# Designing a minibinder for a gamma-butyrobetaine hydroxylase-like domain

The target is a bacterial gamma-butyrobetaine hydroxylase-like N-terminal domain-containing protein.

Target sequence: MEYHVPKLITRNSQSELKIIWNDGKECLYSLRELRALCMCALCRHEITGERLVKIENIPEDINLTNIEIVGNYALSFTWTDNHSTGIYSYDYLRSLCKVSK

Starting binder: QLSAEELLHKYFKERMNDPFFRRQAKDFEMFLNYYHYLRKRFGSDREFRYRERKIMRSFEIALRTGDKKLFLKALAEFRRLRRRIARKYGLQ

Co-folded model of the target and the binder:
Amino acid sequence: MEYHVPKLITRNSQSELKIIWNDGKECLYSLRELRALCMCALCRHEITGERLVKIENIPEDINLTNIEIVGNYALSFTWTDNHSTGIYSYDYLRSLCKVSK
Amino acid sequence: QLSAEELLHKYFKERMNDPFFRRQAKDFEMFLNYYHYLRKRFGSDREFRYRERKIMRSFEIALRTGDKKLFLKALAEFRRLRRRIARKYGLQ
């Protein structure tokens, strides 16, 4: 079984995060889209799965103030809107990967 | 030193070949998020600790043995615990 683990996490631009994975794949993530895709109880209804946050309500200049590793399987992000309640599993982050060469 | 969250994620990943568990992947991700939040905020509450220990053990057993009924029961018990904590502390 293959586990996806980040080798490098870095800013790609003012609005993008780059993750290089242990298998060599490079993934770019829009920070605003990542914020919109938070799976925490404030962003997703726990029973229905309905998204409670819409992208138009997220500041265009949303950014990260902190990144923490959670249990060797996930990242926790702290955002400039003071949101910090979500974790993004490595599998989830990998599933959100936009193809890059 | 594996945390309870990390251990369950590992076992869940090992079940992804079973279509039942594969269909639970989104709900399981949401469970991990909510559990992480509750543990961070209410981890010193004795009732929470007692109940979450039992629920997490049930999840572990279910995922190690492939027991689908026990897995769904553990999810239901967690949702009850979440509602109980929400009422106790006035959360939404």

Every structure and binding outcome here comes from computation, not measurement.

## K10Y

Lys10 sits in helix 1 of the starting binder, which has no reliable modelled position on the target. How does K10Y change predicted affinity?

It probably leaves it about unchanged. The binder still cannot be placed with confidence, so the starting sequence remains the incumbent, the best design so far.

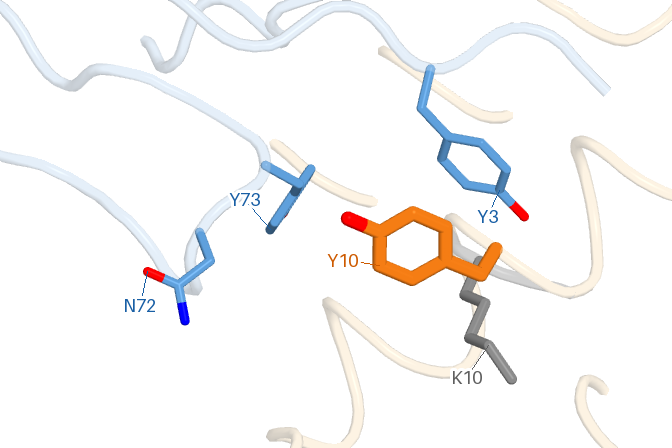
K10Y near target Tyr3, Asn72 and Tyr73, with the old side chain gray, the new one orange and target residues blue. The close-ups each come from a single predicted structure, whose polar contacts are dashed; the text goes by what most predictions agree on, which may be fewer bonds.

## E5P

Glu5, near the beginning of helix 1, likewise has no dependable contacts. Is the E5P design predicted to bind less well than the incumbent?

No, better, and it becomes the incumbent. The binder now docks, with Pro5 against target Tyr73. Proline is often comfortable in a helix's first turn, and may steady it while offering the tyrosine a compact nonpolar ring.

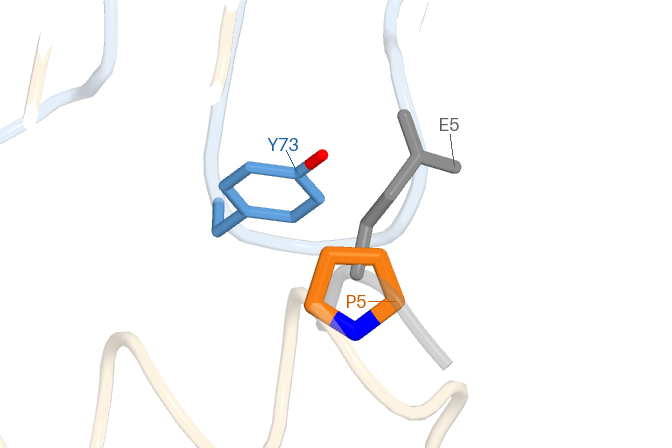
E5P beside target Tyr73.

## M30G

Met30, in helix 2, rests against target Met39, Arg44 and Glu46. Is M30G harmful or helpful?

Very harmful to predicted binding. The design loses its reliable placement and is dropped. Glycine removes the side chain and tends to loosen helices, and either effect could be responsible.

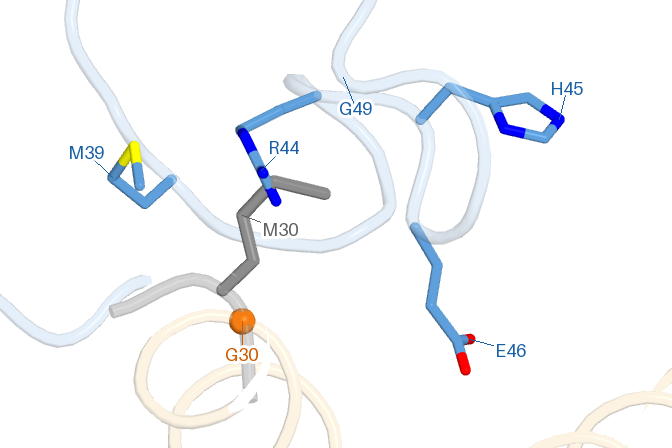
M30G with target Met39, Arg44, His45, Glu46 and Gly49.

## A4P and R79I

Ala4 in helix 1 has no lasting contact with the target, while Arg79 in helix 4 grazes target Glu46. Is the interaction likely to be reinforced by A4P and R79I together?

Yes, the prediction improves, and both are carried forward. Pro4 makes no steady contact either, and Ile79 only brushes Glu46. Elsewhere, binder Glu6 gains packing with target Gly71 and a hydrogen bond to the Asn72 backbone, and binder Tyr34 bonds to the target's Glu46 backbone. Binder His9 and Lys10 lose packing with target Asp91 and Tyr3, respectively. The binder may have settled differently, but neither mutation can be credited alone.

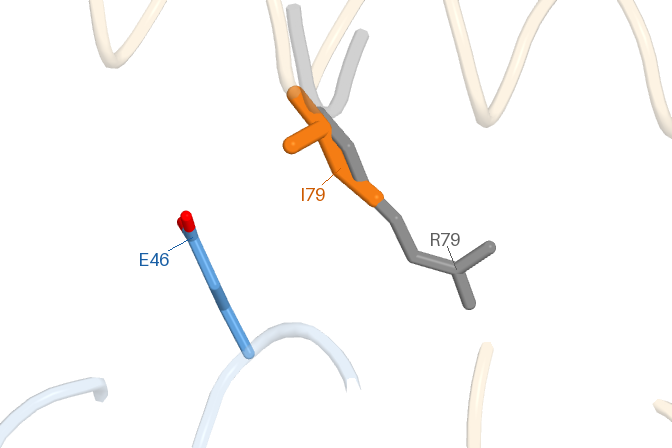
R79I beside target Glu46.

## K13R

Lys13 in helix 1 touches target Met1, Tyr3 and Asp91, forming a salt bridge with Asp91 and a hydrogen bond to the Glu2 backbone. How would you describe the impact of K13R on predicted binding?

Positive, most likely, and the mutation is kept. Arg13 retains the salt bridge and the Tyr3 packing, though not the rest. Binder Tyr34 also shifts its hydrogen bond from the backbone of target Glu46 to the side chain. Arginine's broad, flat charged tip may be better at pairing with an aspartate while lying against a tyrosine.

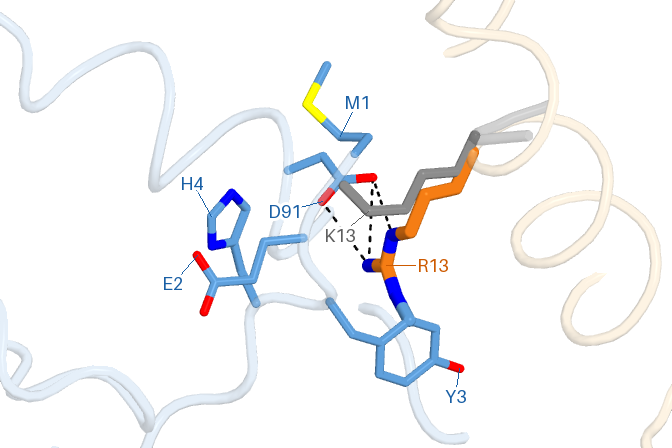
K13R with target Met1, Glu2, Tyr3, His4 and Asp91.

## E14P

Glu14, well into helix 1, makes no consistent target contact. Does E14P bring about stronger predicted binding than the incumbent's?

No, it weakens sharply, no convincing docked arrangement remains, and the mutation is discarded. This far along a helix, proline breaks the backbone hydrogen bonding and may displace the neighboring Arg13.

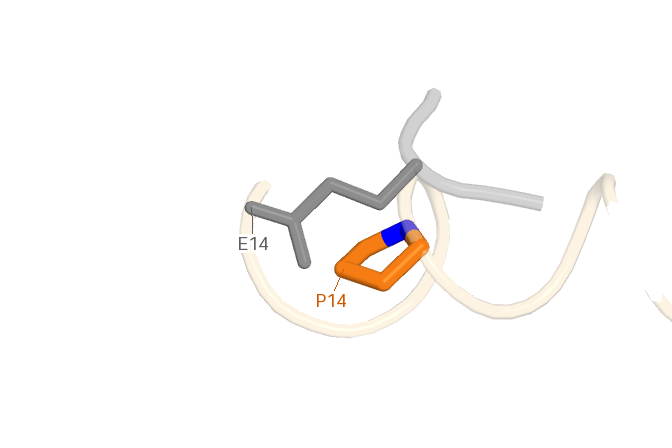
E14P, with no target residue close enough to be drawn.

## E6H

Glu6 in helix 1 lies against target Gly71, Asn72 and Tyr73 and hydrogen-bonds to the Asn72 backbone. What does E6H do to predicted affinity?

It probably lowers it greatly, so Glu6 stays. With histidine, the binder's position becomes uncertain. A stiff, mostly neutral ring may be unable to reproduce glutamate's fit against this stretch of backbone.

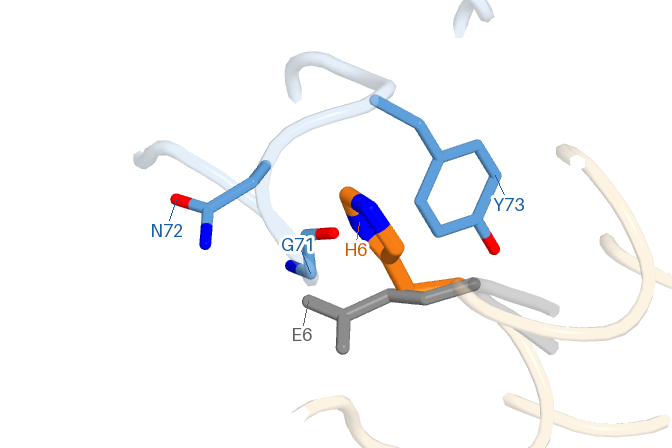
E6H with target Gly71, Asn72 and Tyr73.

## M30Q

Met30 in the incumbent's helix 2 contacts target Met39, Arg44, Glu46 and Gly49. Is the M30Q design expected to bind less well?

Yes, less well, and it is set aside. Gln30 hydrogen-bonds to the target backbone at Met39, Cys40 and Arg44 and to the Arg44 side chain, and packs with Arg44 and Glu46. Binder Asp27 gains a salt bridge to target Arg44, and binder Ile79 settles against target Glu46. These additions apparently fail to repay the lost Met39 and Gly49 packing and the cost of taking a polar group out of water.

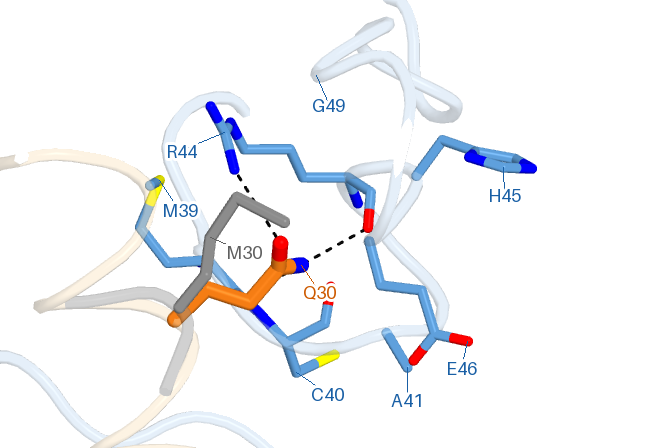
M30Q with target Met39, Cys40, Ala41, Arg44, His45, Glu46 and Gly49.

## R13N

Arg13 in helix 1 leans on target Tyr3 and forms a salt bridge with Asp91. Does R13N hurt or help?

It hurts predicted binding badly, leaving no trustworthy placement, and is not kept. Asparagine is short and neutral, so it probably lacks the reach and charge that lysine and arginine both bring to target Asp91.

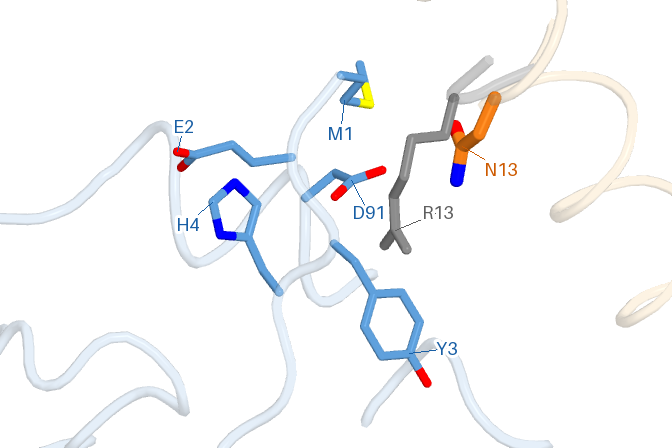
R13N with target Met1, Glu2, Tyr3, His4 and Asp91.

## Y34R

Tyr34 in helix 2 touches target Ala41 and hydrogen-bonds to Glu46. Is Y34R likely to reinforce the interaction?

Yes, predicted binding strengthens, and this design becomes the incumbent. Arg34 packs with target Ala41 and Glu46 and hydrogen-bonds to the Met39 and Arg44 backbone. Binder His9 regains packing with target Asp91, while binder Glu6 loses its bond to the target's Asn72 backbone. Arginine's reach and multiple hydrogen-bond donors seem suited to this loop's backbone carbonyls.

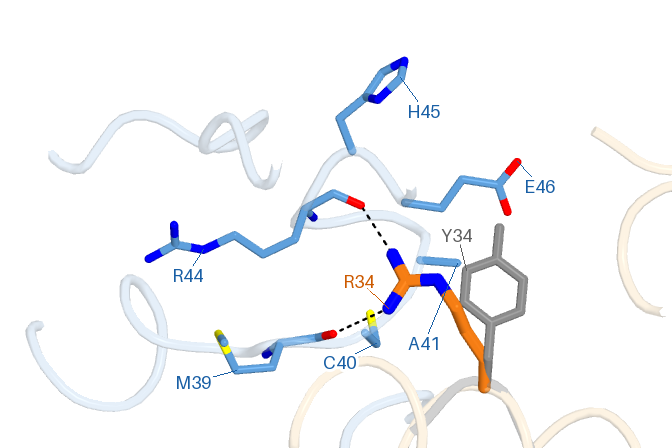
Y34R with target Met39, Cys40, Ala41, Arg44, His45 and Glu46.

## N33D

Asn33 in helix 2 contacts target Met39, Cys40 and Ile87 and hydrogen-bonds to the Ile87 backbone. What impact is N33D expected to have on binding?

A strongly negative one, so Asn33 stays. Asp33 keeps these contacts except for Met39. Binder His9 and Met30 lose packing with target Asp91 and Gly49, respectively, while binder Glu6 bonds to the target's Asn72 backbone again and binder Arg34 reaches target Cys40. Since the shape hardly changes, the likely problem is a negative charge among largely nonpolar neighbors.

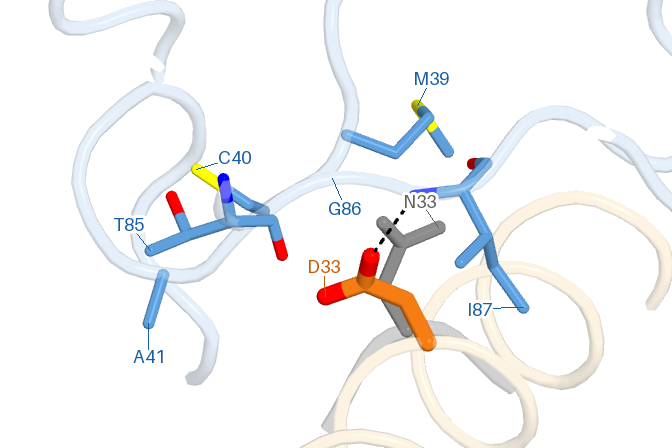
N33D with target Met39, Cys40, Ala41, Thr85, Gly86 and Ile87.

## M30F

Met30 in helix 2 now packs against target Met39, Arg44 and Gly49. Does M30F produce stronger predicted binding?

No, much weaker, and methionine is retained. Phe30 touches target Met39, Cys40, Ala41 and Glu46. Binder Asp27 gains a salt bridge to target Arg44 and binder Lys26 is no longer close to that like charge, but binder Arg34 loses its hydrogen bonds to the target backbone. The rigid ring may crowd Arg34 out. Together with glycine and glutamine, this suggests that the site prefers a slender, flexible, nonpolar side chain.

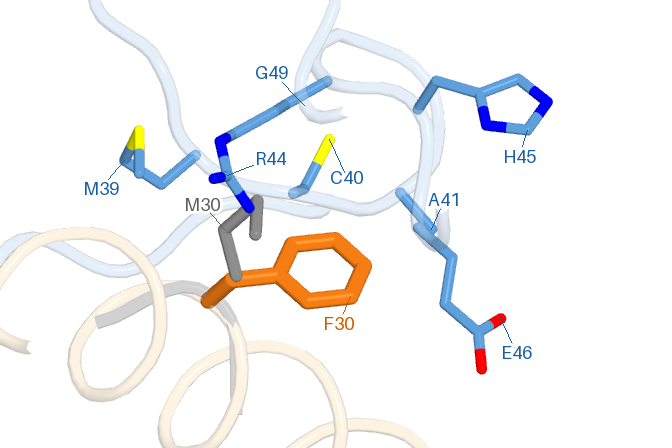
M30F with target Met39, Cys40, Ala41, Arg44, His45, Glu46 and Gly49.

## P5L

Pro5 rests on target Tyr73 at the beginning of helix 1. How does P5L change predicted affinity?

It probably lowers it, and Pro5 stays. Leu5 still touches target Tyr73 and binder Glu6 gains a bond to the Asn72 backbone, but binder His9 and Leu32 lose packing with target Asp91 and Tyr73, respectively. Proline's shape or backbone rigidity may matter more than simply being nonpolar.

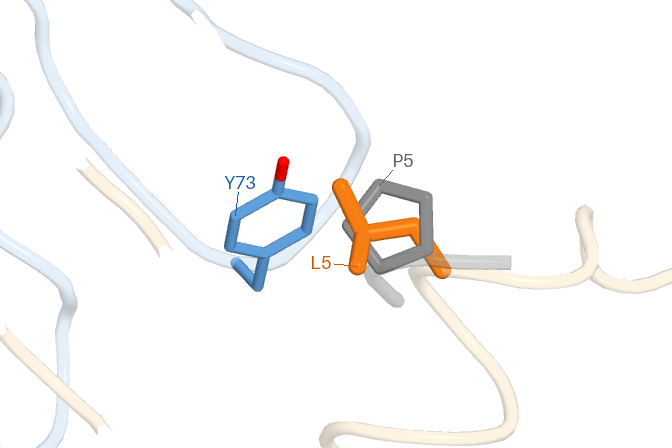
P5L beside target Tyr73.

## H9L

His9 in helix 1 packs with target Tyr73 and Asp91 and hydrogen-bonds to Asp91. Is the H9L design predicted to bind less well than the incumbent?

No, it is predicted to bind better and is carried forward. Leu9 touches only Tyr73, and binder Leu32 loses its contact with that target residue. The contacts alone do not explain the gain, though leucine favors helices and may make a better nonpolar partner for the ring.

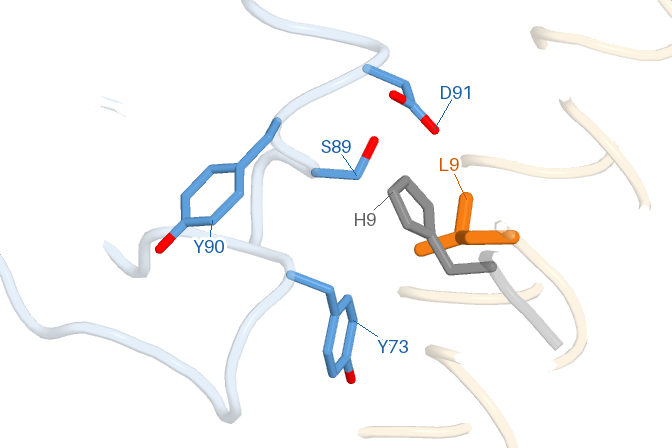
H9L with target Tyr73, Ser89, Tyr90 and Asp91.

## E29D

Glu29 in helix 2 contacts target Met39, Ser89 and Tyr92, hydrogen-bonding to both the backbone and side chain of Ser89. Is E29D harmful or helpful?

Very harmful, according to the prediction, and it is dropped. Asp29 keeps only the bond to the Ser89 side chain. Binder Leu32 and Tyr37 gain packing with target Tyr73 and Thr85, respectively, but binder Glu6 loses a hydrogen bond to target Asn72 and binder Arg13 loses packing with target Asp91. The charge is the same, so aspartate is probably just too short.

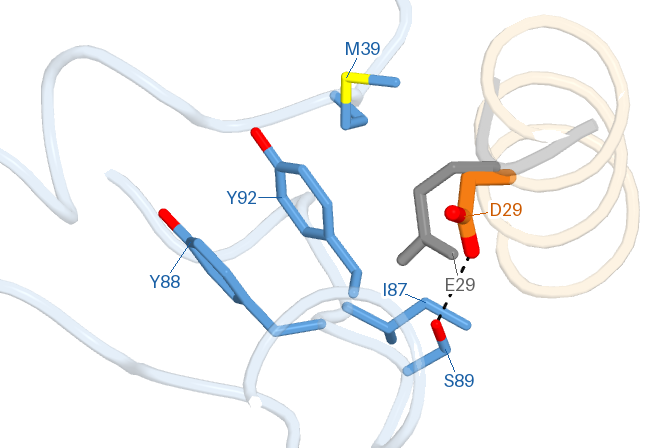
E29D with target Met39, Ile87, Tyr88, Ser89 and Tyr92.

## Y37E

Tyr37 in helix 2 has no persistent contact with the target. Is the interaction likely to be reinforced by Y37E?

No, it is predicted to be severely undermined, so Tyr37 stays. Glu37 just skims target Ala41, and binder Arg34 loses packing with target Glu46. Such small changes hardly explain the drop. The new negative charge might distract Arg34, or the tyrosine might support the binder's own fold.

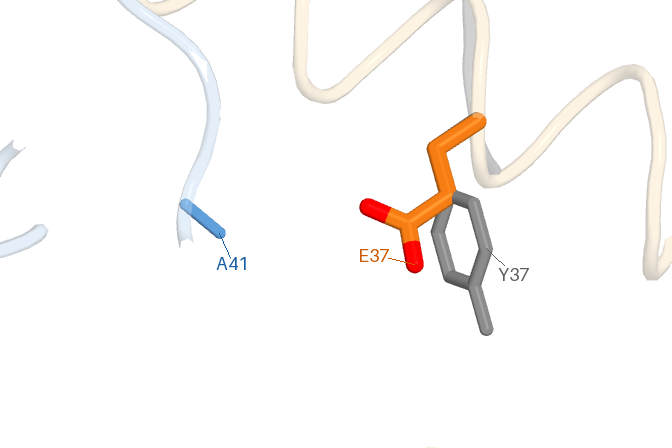
Y37E beside target Ala41.

## D27F

Asp27 in helix 2 makes no steady target contact in the incumbent. How would you describe the impact of D27F on predicted binding?

Positive, most likely, and this design becomes the incumbent. Phe27 lies against target Thr48 and Gly49, although binder Arg83 loses packing with target Ile47. Glycine leaves the loop's backbone accessible, which plausibly gives a flat ring room to settle.

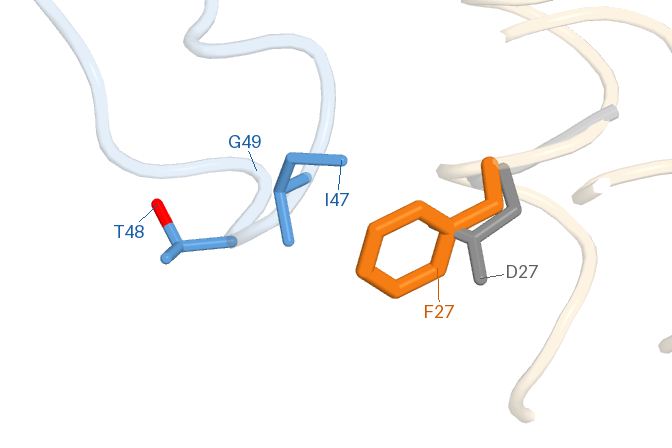
D27F with target Ile47, Thr48 and Gly49.

## P5H

Pro5, early in helix 1, still sits against target Tyr73. Does P5H bring about stronger predicted binding than the incumbent's?

No, it weakens greatly, and proline is retained. His5 also touches Tyr73, so the contacts do not account for the loss. As with leucine, giving up proline's compact, constrained ring is a plausible cause.

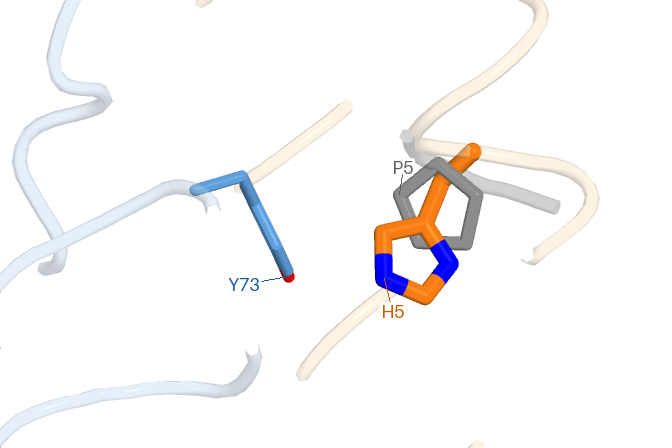
P5H beside target Tyr73.

## What the target wants from a binder

The best design carries A4P, E5P, H9L, K13R, D27F, Y34R and R79I. It is predicted to bind far better than the starting binder, with a confidently modelled interface.

Its sequence is: QLSPPELLLKYFRERMNDPFFRRQAKFFEMFLNRYHYLRKRFGSDREFRYRERKIMRSFEIALRTGDKKLFLKALAEFIRLRRRIARKYGLQ

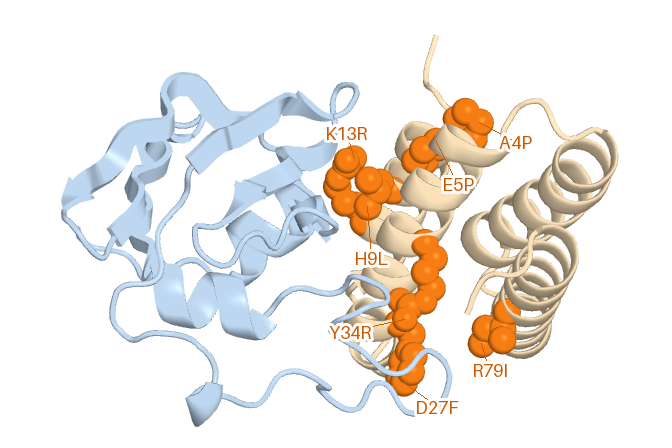
The whole final complex, with the target pale blue, the binder pale orange and side chains that differ from the start as orange spheres.

On helix 1, the predictions favor proline at position 5 and leucine at 9 against target Tyr73, glutamate at 6 beside target Asn72, and a long positive side chain at 13, preferably arginine, between target Tyr3 and Asp91.

On helix 2, they favor an aromatic ring at 27 over target Thr48 and Gly49, glutamate's full reach at 29 toward target Ser89, and flexible methionine at 30 against target Met39 and Arg44. Position 33 suits neutral asparagine beside target Ile87, and position 34 suits arginine bonded to the target's Met39 and Arg44 backbone.

Binder Lys26 touches target Met39 near the like-charged Arg44, and binder His36 packs with target Val70 and Ile87. On helix 4, Ile79 contacts target Glu46 and Ile47, while Arg82 and Arg83 form salt bridges with Glu46. None of these positions was tested on its own.

The predictions argue against proline deep in helix 1, histidine at 5 or 6, leucine at 5, shorter side chains at 13 or 29, negative charge at 33 or 37, and glycine, glutamine or phenylalanine at 30. Added hydrogen bonds do not guarantee better predicted binding, and appear to help only when the side chain also fits its surroundings.